Designing a minibinder against a Nocardia nuclear transport factor 2 family protein

Target sequence: MTIAHPDSTAAELEVRDLLGRCALCADEGHAEEYRNFYSEDAVWETGDTRQAGIAELVAAAVERRRTGVSGPGSHTRHVITTLAVTIDGPKAQAVSYLQFYRNTHATPVLALIMRYSDELCRGDDGWKITHRRITPG

Starting binder sequence: MRYEIEKFRDEKGDIRFRIYDRKTGKSKEQSAKELFQSDDFADILKDALENGDKSLYYKLISLLFR

Predicted complex (target, then binder):
């Protein structure tokens, strides 16, 4: 049940750009830059696993960079595609598929596809993800 | 269920996996990075998701993404 509105078109573009920049951050950014994309009280979950609050999300990003699972120098890429965005005033929902590639410095290998279900809210600093659920693609 | 997987922390505090393959009878130990980059990773995820160990599937996924 989506209502199109002139203001919602601009908001949709902003949300699409935020989600793209978030994926770029996962690949290329410093872990502290996650604060640009997630609200302070954001919830991330998959199955029974749940993290709440930006501090936990940043700590997990630091760990992924330290171990080389993803992030700069890991030769992995988060490719967000098949993206649909719904705007409802200062709130938004988005669904997308993530293609996660490894070995991208040579012959890339598609390691897995996941589905993101996102809730977002526009605050003083722009749009932020407030809830991200990840399920099988 | 083809794979048995044990998650543990090594002496440095790093997450590691001990993987037993019931089809071949072989075991191996891998870091999180080695597991995600292995040719077996897709088969392991598929086995976990399709053959009833969804908790393992989601634990593995939680190490990749935010």
């Amino acid at each position: 049940m989506t209502i199109a509105h002139p203001d919602s078109t601009a908001a949709e573009l902003e949300v699409r750009d935020l989600l793209g920049r978030c994926a770029l951050c996962a690949d290329e950014g410093h872990a502290e830059e996650y604060r640009n994309f997630y609200s302070e009280d954001a919830v991330w979950e998959t199955g029974d696993t749940r993290q709440a609050g930006i501090a936990e999300l940043v700590a997990a990003a630091v760990e992924r960079r330290r171990t080389g699972v993803s992030g700069p120098g890991s030769h992995t890429r988060h490719v967000i595609t098949t993206l649909a965005v719904t705007i409802d005033g200062p709130k938004a929902q988005a669904v997308s598929y993530l293609q996660f590639y490894r070995n991208t410095h040579a012959t890339p290998v598609l390691a897995l596809i996941m589905r993101y279900s996102d809730e977002l809210c526009r605050g003083d600093d722009g749009w932020k993800i407030t809830h991200r659920r990840i399920t099988p693609g | 269920m083809r794979y048995e997987i044990e998650k543990f922390r090594d002496e440095k505090g790093d997450i590691r996996f001990r993987i037993y393959d019931r089809k071949t009878g072989k075991s191996k130990e891998q870091s999180a990075k080695e597991l995600f980059q292995s040719d077996d990773f897709a088969d392991i995820l598929k086995d976990a998701l399709e053959n009833g160990d969804k908790s393992l599937y989601y634990k593995l996924i939680s190490l990749l993404f935010r």

All structures and outcomes here are computed predictions, not measurements, and real binding may differ.

What does K33->R + F65->I do to the starting binder?

Result: Predicted affinity rises, and this variant becomes the running best. The starting binder cannot be placed reliably on the target. Now R33, in helix 1, rests against target G68, and I65, in the terminal loop, meets the hydrophobic target residues L98, F100, L112, M114 and I134. That patch plausibly suits isoleucine, but either substitution could be responsible.

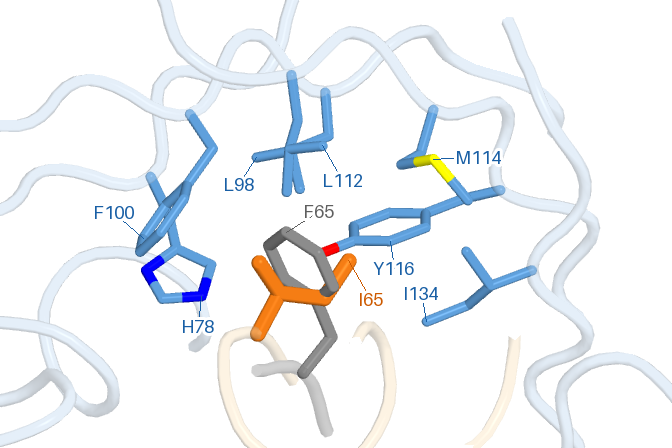
F65->I, with the old side chain gray, the new one orange, and target residues including L98, F100 and L112 blue. Dashes in these pictures mark polar contacts in a single prediction; only those that persist from model to model count as bonds in the text.

How does the running best respond to F36->L + Q37->M + L64->I?

Result: All three are kept, as predicted affinity rises. In helix 1, L36 keeps the phenylalanine's contact with target F100, trades T76 and A111 for V69, and forms a backbone hydrogen bond to R102. M37 lies against target R102, which glutamine only grazed. In helix 3, position 64 shifts from target V69 and S70 to F100. A better nonpolar fit may explain the joint gain.

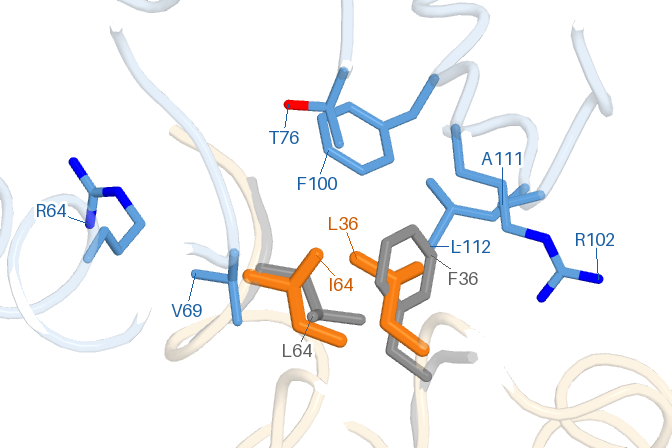
F36->L + L64->I near target V69, F100 and R102.

What follows from R66->G at the binder's last residue?

Result: Predicted affinity rises, so G66 is carried forward. The arginine lay against target Y34, Y38 and W44 and made several hydrogen bonds, but sat close to the positive target R64. Glycine makes backbone hydrogen bonds to target Y34 and H78, while binder S62 and I64 gain their own to target R64 and S70. Relief of repulsion or crowding probably outweighs the lost packing.

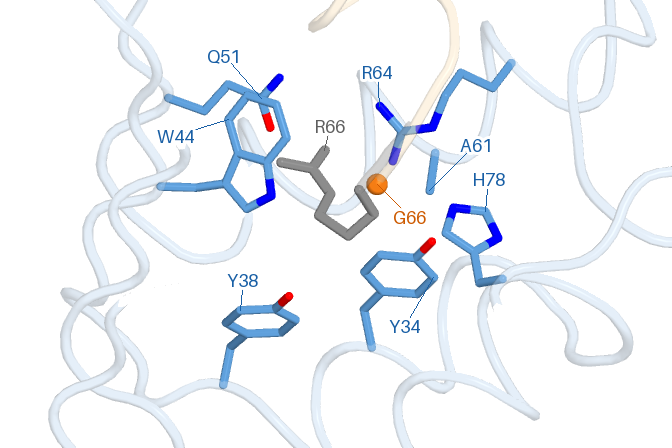
R66->G among target Y34, W44, R64 and H78.

Does E29->D, in binder strand 3, make a difference?

Result: Predicted affinity holds steady, and the running best stands. Neither acidic side chain has a lasting contact with the target.

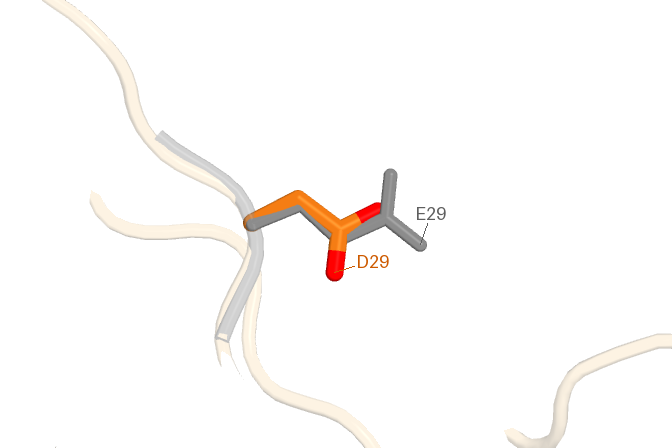
E29->D, with no target residue near enough to draw.

What is the effect of L36->F + L63->A + G66->N?

Result: Predicted affinity falls sharply, and the variant is dropped. F36 exchanges target V69 for A111, and position 63 stays marginal. N66 adds contacts, including packing with target A26 and a hydrogen bond to Y38, but binder R33 loses its hold on target G68 and S74 in part. The larger residues may displace the binder, though no single cause is isolated.

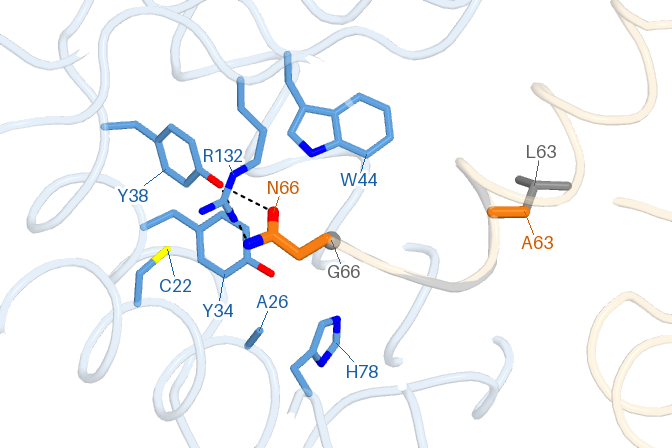
G66->N + L63->A with target A26, Y34, Y38 and H78.

How does M37->E fare in helix 1?

Result: There is little change in predicted affinity, so M37 stays. Methionine rests on target R102, whereas glutamate only brushes it, forming no salt bridge despite the opposite charge. This packing seems dispensable.

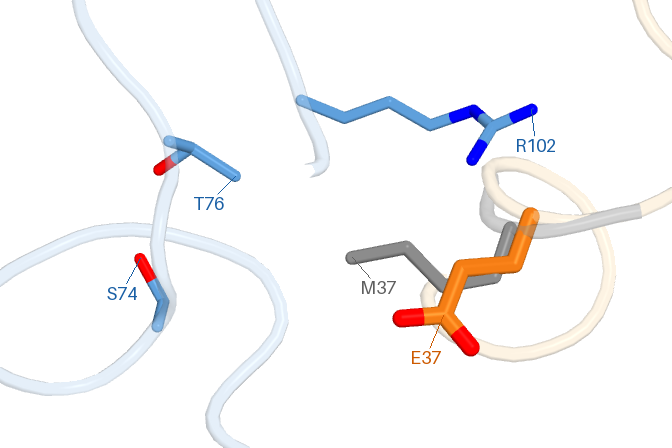
M37->E beside target S74, T76 and R102.

And L36->E, one residue earlier?

Result: Predicted affinity falls, and leucine is retained. Glutamate preserves the contact with target V69 and the backbone bond to R102, but loses F100. A carboxylate is probably a poor replacement for leucine beside that aromatic ring.

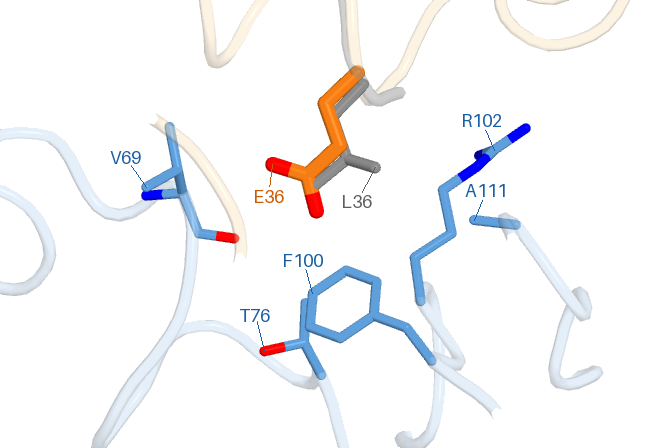
L36->E near target V69, F100 and R102.

What happens with D14->G + S38->V?

Result: The pair is set aside because predicted affinity falls. In strand 2, glycine removes a salt bridge to target R66, along with a like-charge approach to target E63. Loop position 38 keeps its backbone bond to target R102. The missing bridge or a more flexible strand could be the cost, but valine is not ruled out.

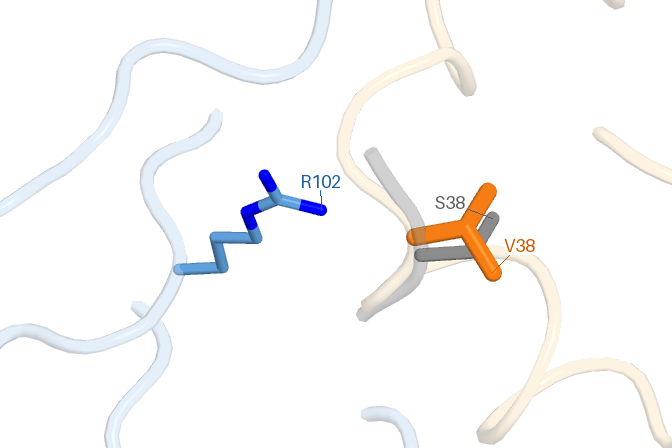
S38->V beside target R102.

Where does L36->E + I64->Y lead?

Result: Predicted affinity falls steeply, and neither is kept. Both positions lose target F100 while touching V69, and binder F41 and I65 lose target L112. Since L36->E alone costs less, tyrosine appears to add harm, perhaps because its ring cannot fit where isoleucine does.

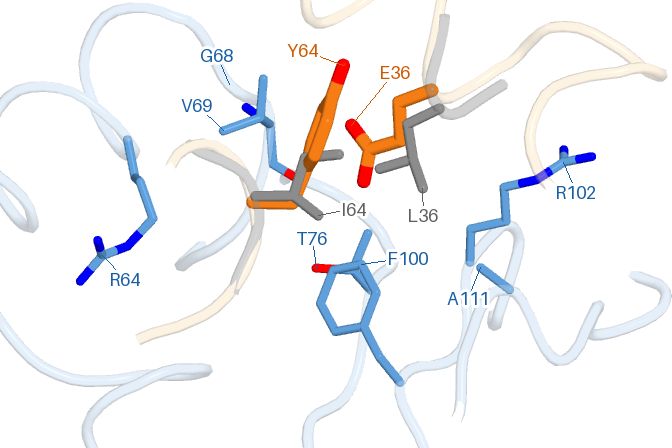
L36->E + I64->Y with target V69, F100 and R102.

What does S38->M + S62->A do?

Result: Predicted affinity stays level, leaving the running best in place. A62, in helix 3, still touches target W44 but loses T49. Position 38 keeps its hydrogen bond to target R102, and position 62 its bond to target R64. Both use the binder's backbone, which may explain why the serine hydroxyls can go.

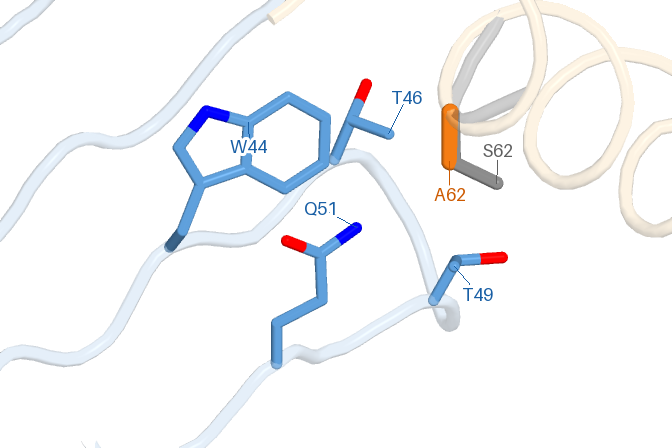
S62->A near target W44 and T49.

How does A32->E + R33->M + I64->Y turn out?

Result: A large fall in predicted affinity rules it out. Before, A32 grazed target V69, R33 bonded to the backbone of target G68 and S74, and I64 met target F100. The variant has no reliable placement, so new contacts cannot explain the loss. Y64 is a suspect, given its earlier showing.

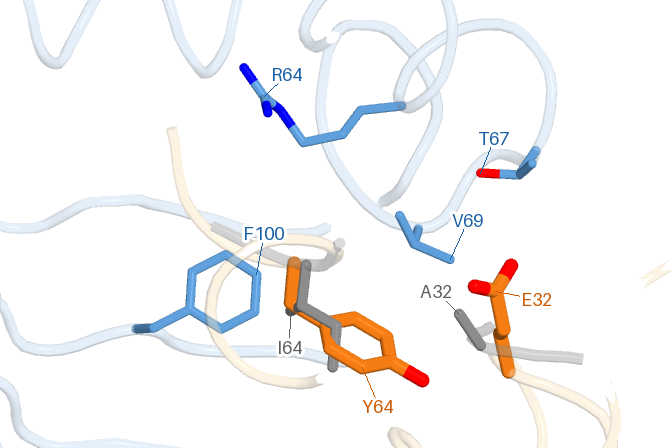
I64->Y + A32->E with target T67, V69 and F100.

What comes of Y57->L in helix 3?

Result: Predicted affinity falls, so Y57 remains. Tyrosine lies against target P136, while leucine finds no stable partner. Aromatic rings often pack well on proline, and leucine may lack the reach or flat face to do so here.

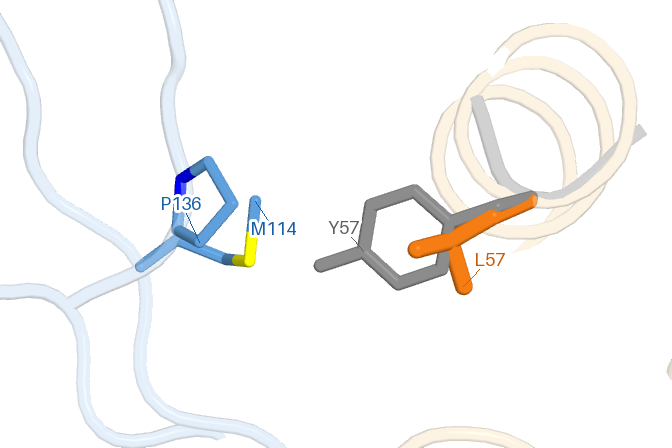
Y57->L near target M114 and P136.

Does S27->I + A32->I + I61->V shift the balance?

Result: Predicted affinity is essentially unchanged, and none is adopted. Position 27, in strand 3, stays out of contact, and V61, in helix 3, touches target M114 as isoleucine did. I32 reaches target T67 and V69, a gain possibly offset by the lost backbone bonds of binder S62 and I64.

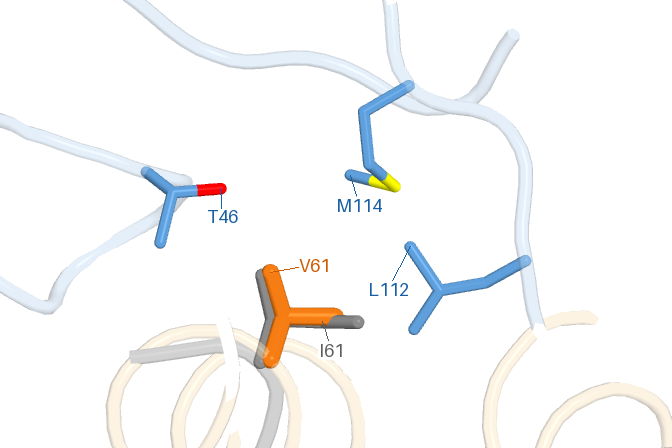
I61->V with target T46, L112 and M114.

What about R33->K + S38->M + S62->A?

Result: Predicted affinity hardly moves, and the running best stands. Lysine lacks arginine's hydrogen bonds to the target backbone but lies along target G68 and V69. M38 only skims target R102, and A62 keeps target W44. The arginine's bonds seem inessential, at least with another long, positive residue there.

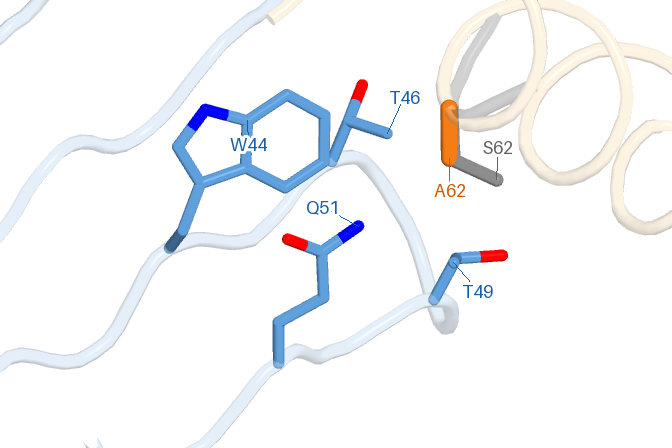
S62->A beside target W44, T46, T49 and Q51.

How does the binder take I64->E?

Result: Predicted affinity falls heavily, so I64 is retained. Glutamate still touches target F100, adds V69 and even forms a salt bridge with R102. However, binder L36 loses target F100, and binder R33 loses its bond to target S74. Burying a charge among nonpolar groups probably costs more than the bridge returns.

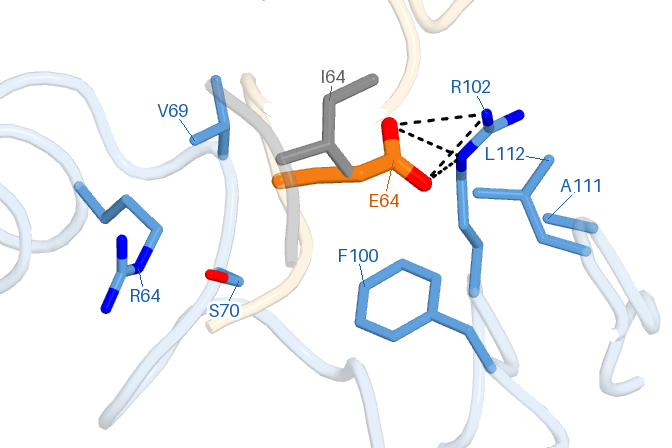
I64->E among target V69, F100 and R102.

What is the outcome of D14->Y + R33->E + L49->D?

Result: The variant is discarded after a steep fall in predicted affinity. Y14 touches target R66 without the salt bridge, E33 cannot donate arginine's hydrogen bonds to target G68 and S74, and D49, in helix 2, loses leucine's contact with target P136. Each loss could contribute.

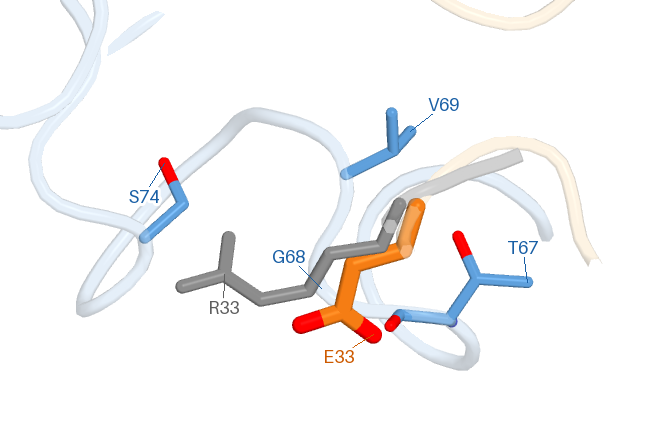
R33->E near target G68, V69 and S74.

What does D14->E + A32->E + I61->L bring?

Result: Predicted affinity falls sharply, and none is carried forward. E14 preserves the bridge to target R66, and L61 touches target L112 as well as M114. E32, though, approaches the negative target E63, while binder L49 and S55 lose target P136 and D48. Repulsion at position 32 is a plausible but unisolated cause.

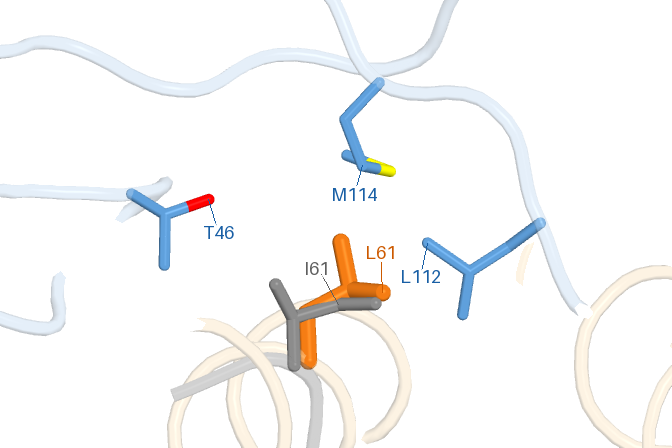
I61->L with target T46, L112 and M114.

How does A32->I + S38->M + L60->I compare with the running best?

Result: Predicted affinity rises, and all three are kept. I32 settles against target T67 and V69, where alanine had little reach. M38 retains the backbone bond to target R102. Position 60 has no lasting contact before or after, but its neighbor I61 gains target T46 and L112. Since I32 and M38 each appeared in neutral variants, the gain may depend on I60 or on the combination.

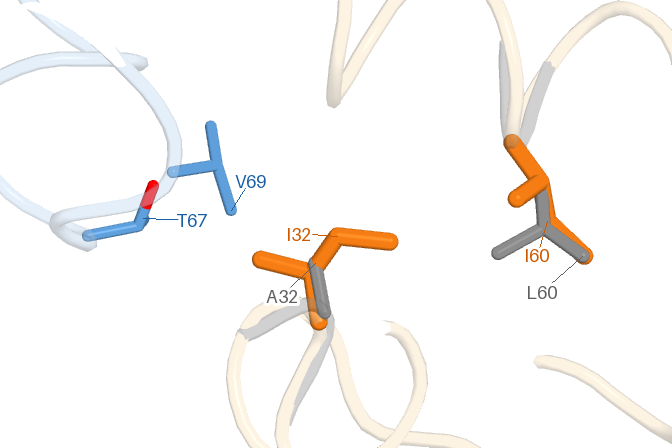
A32->I + L60->I with target T67 and V69.

What does F41->M do in helix 2?

Result: Predicted affinity stays about the same, and F41 remains. Both side chains cover target A111 and L112, suggesting that nonpolar bulk serves here with or without a ring. A new salt bridge from binder D39 to target R102 brings no net benefit.

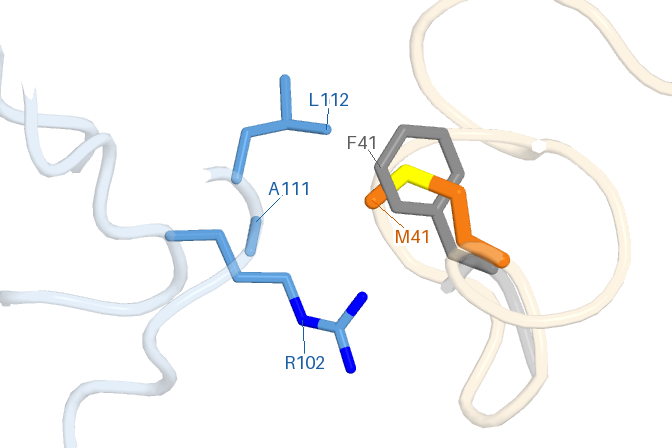
F41->M beside target R102, A111 and L112.

The best design overall carries A32->I + K33->R + F36->L + Q37->M + S38->M + L60->I + L64->I + F65->I + R66->G. Its interface is confidently modelled, and its predicted affinity is far above the starting binder's.

Final binder sequence: MRYEIEKFRDEKGDIRFRIYDRKTGKSKEQSIRELLMMDDFADILKDALENGDKSLYYKIISLIIG

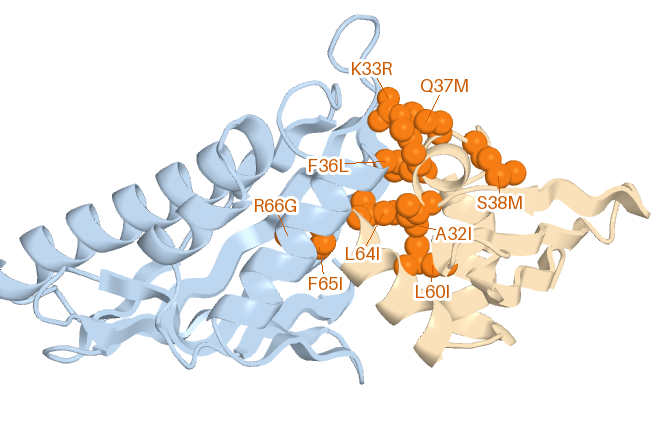
The whole final complex, with the target pale blue, the binder pale orange, and side chains that differ from the start as orange spheres.

Against this target, the predictions favor a hydrophobic center of medium-sized aliphatic side chains. Binder L36, I64 and I65 gather around target F100, with I65 also reaching target L98, L112 and Y116. Binder F41 and I61 extend the cover over target A111, L112 and M114, and I32 covers target T67 and V69. An aromatic residue at binder position 57 is preferred to leucine against target P136, which binder L49 and Y58 also touch.

Around that center, the favored designs end in glycine at position 66, bonding through its backbone to target Y34 and H78. They keep a long, positive residue at 33 and an aspartate at 14 facing target R66, although those two positions were changed only alongside others. Binder positions 37, 38 and 62 are more tolerant. The predictions disfavor glutamate at 36 or 64, even when it gains a salt bridge, as well as tyrosine at 64, arginine at 66 and, less certainly, a negative charge at 32 near target E63.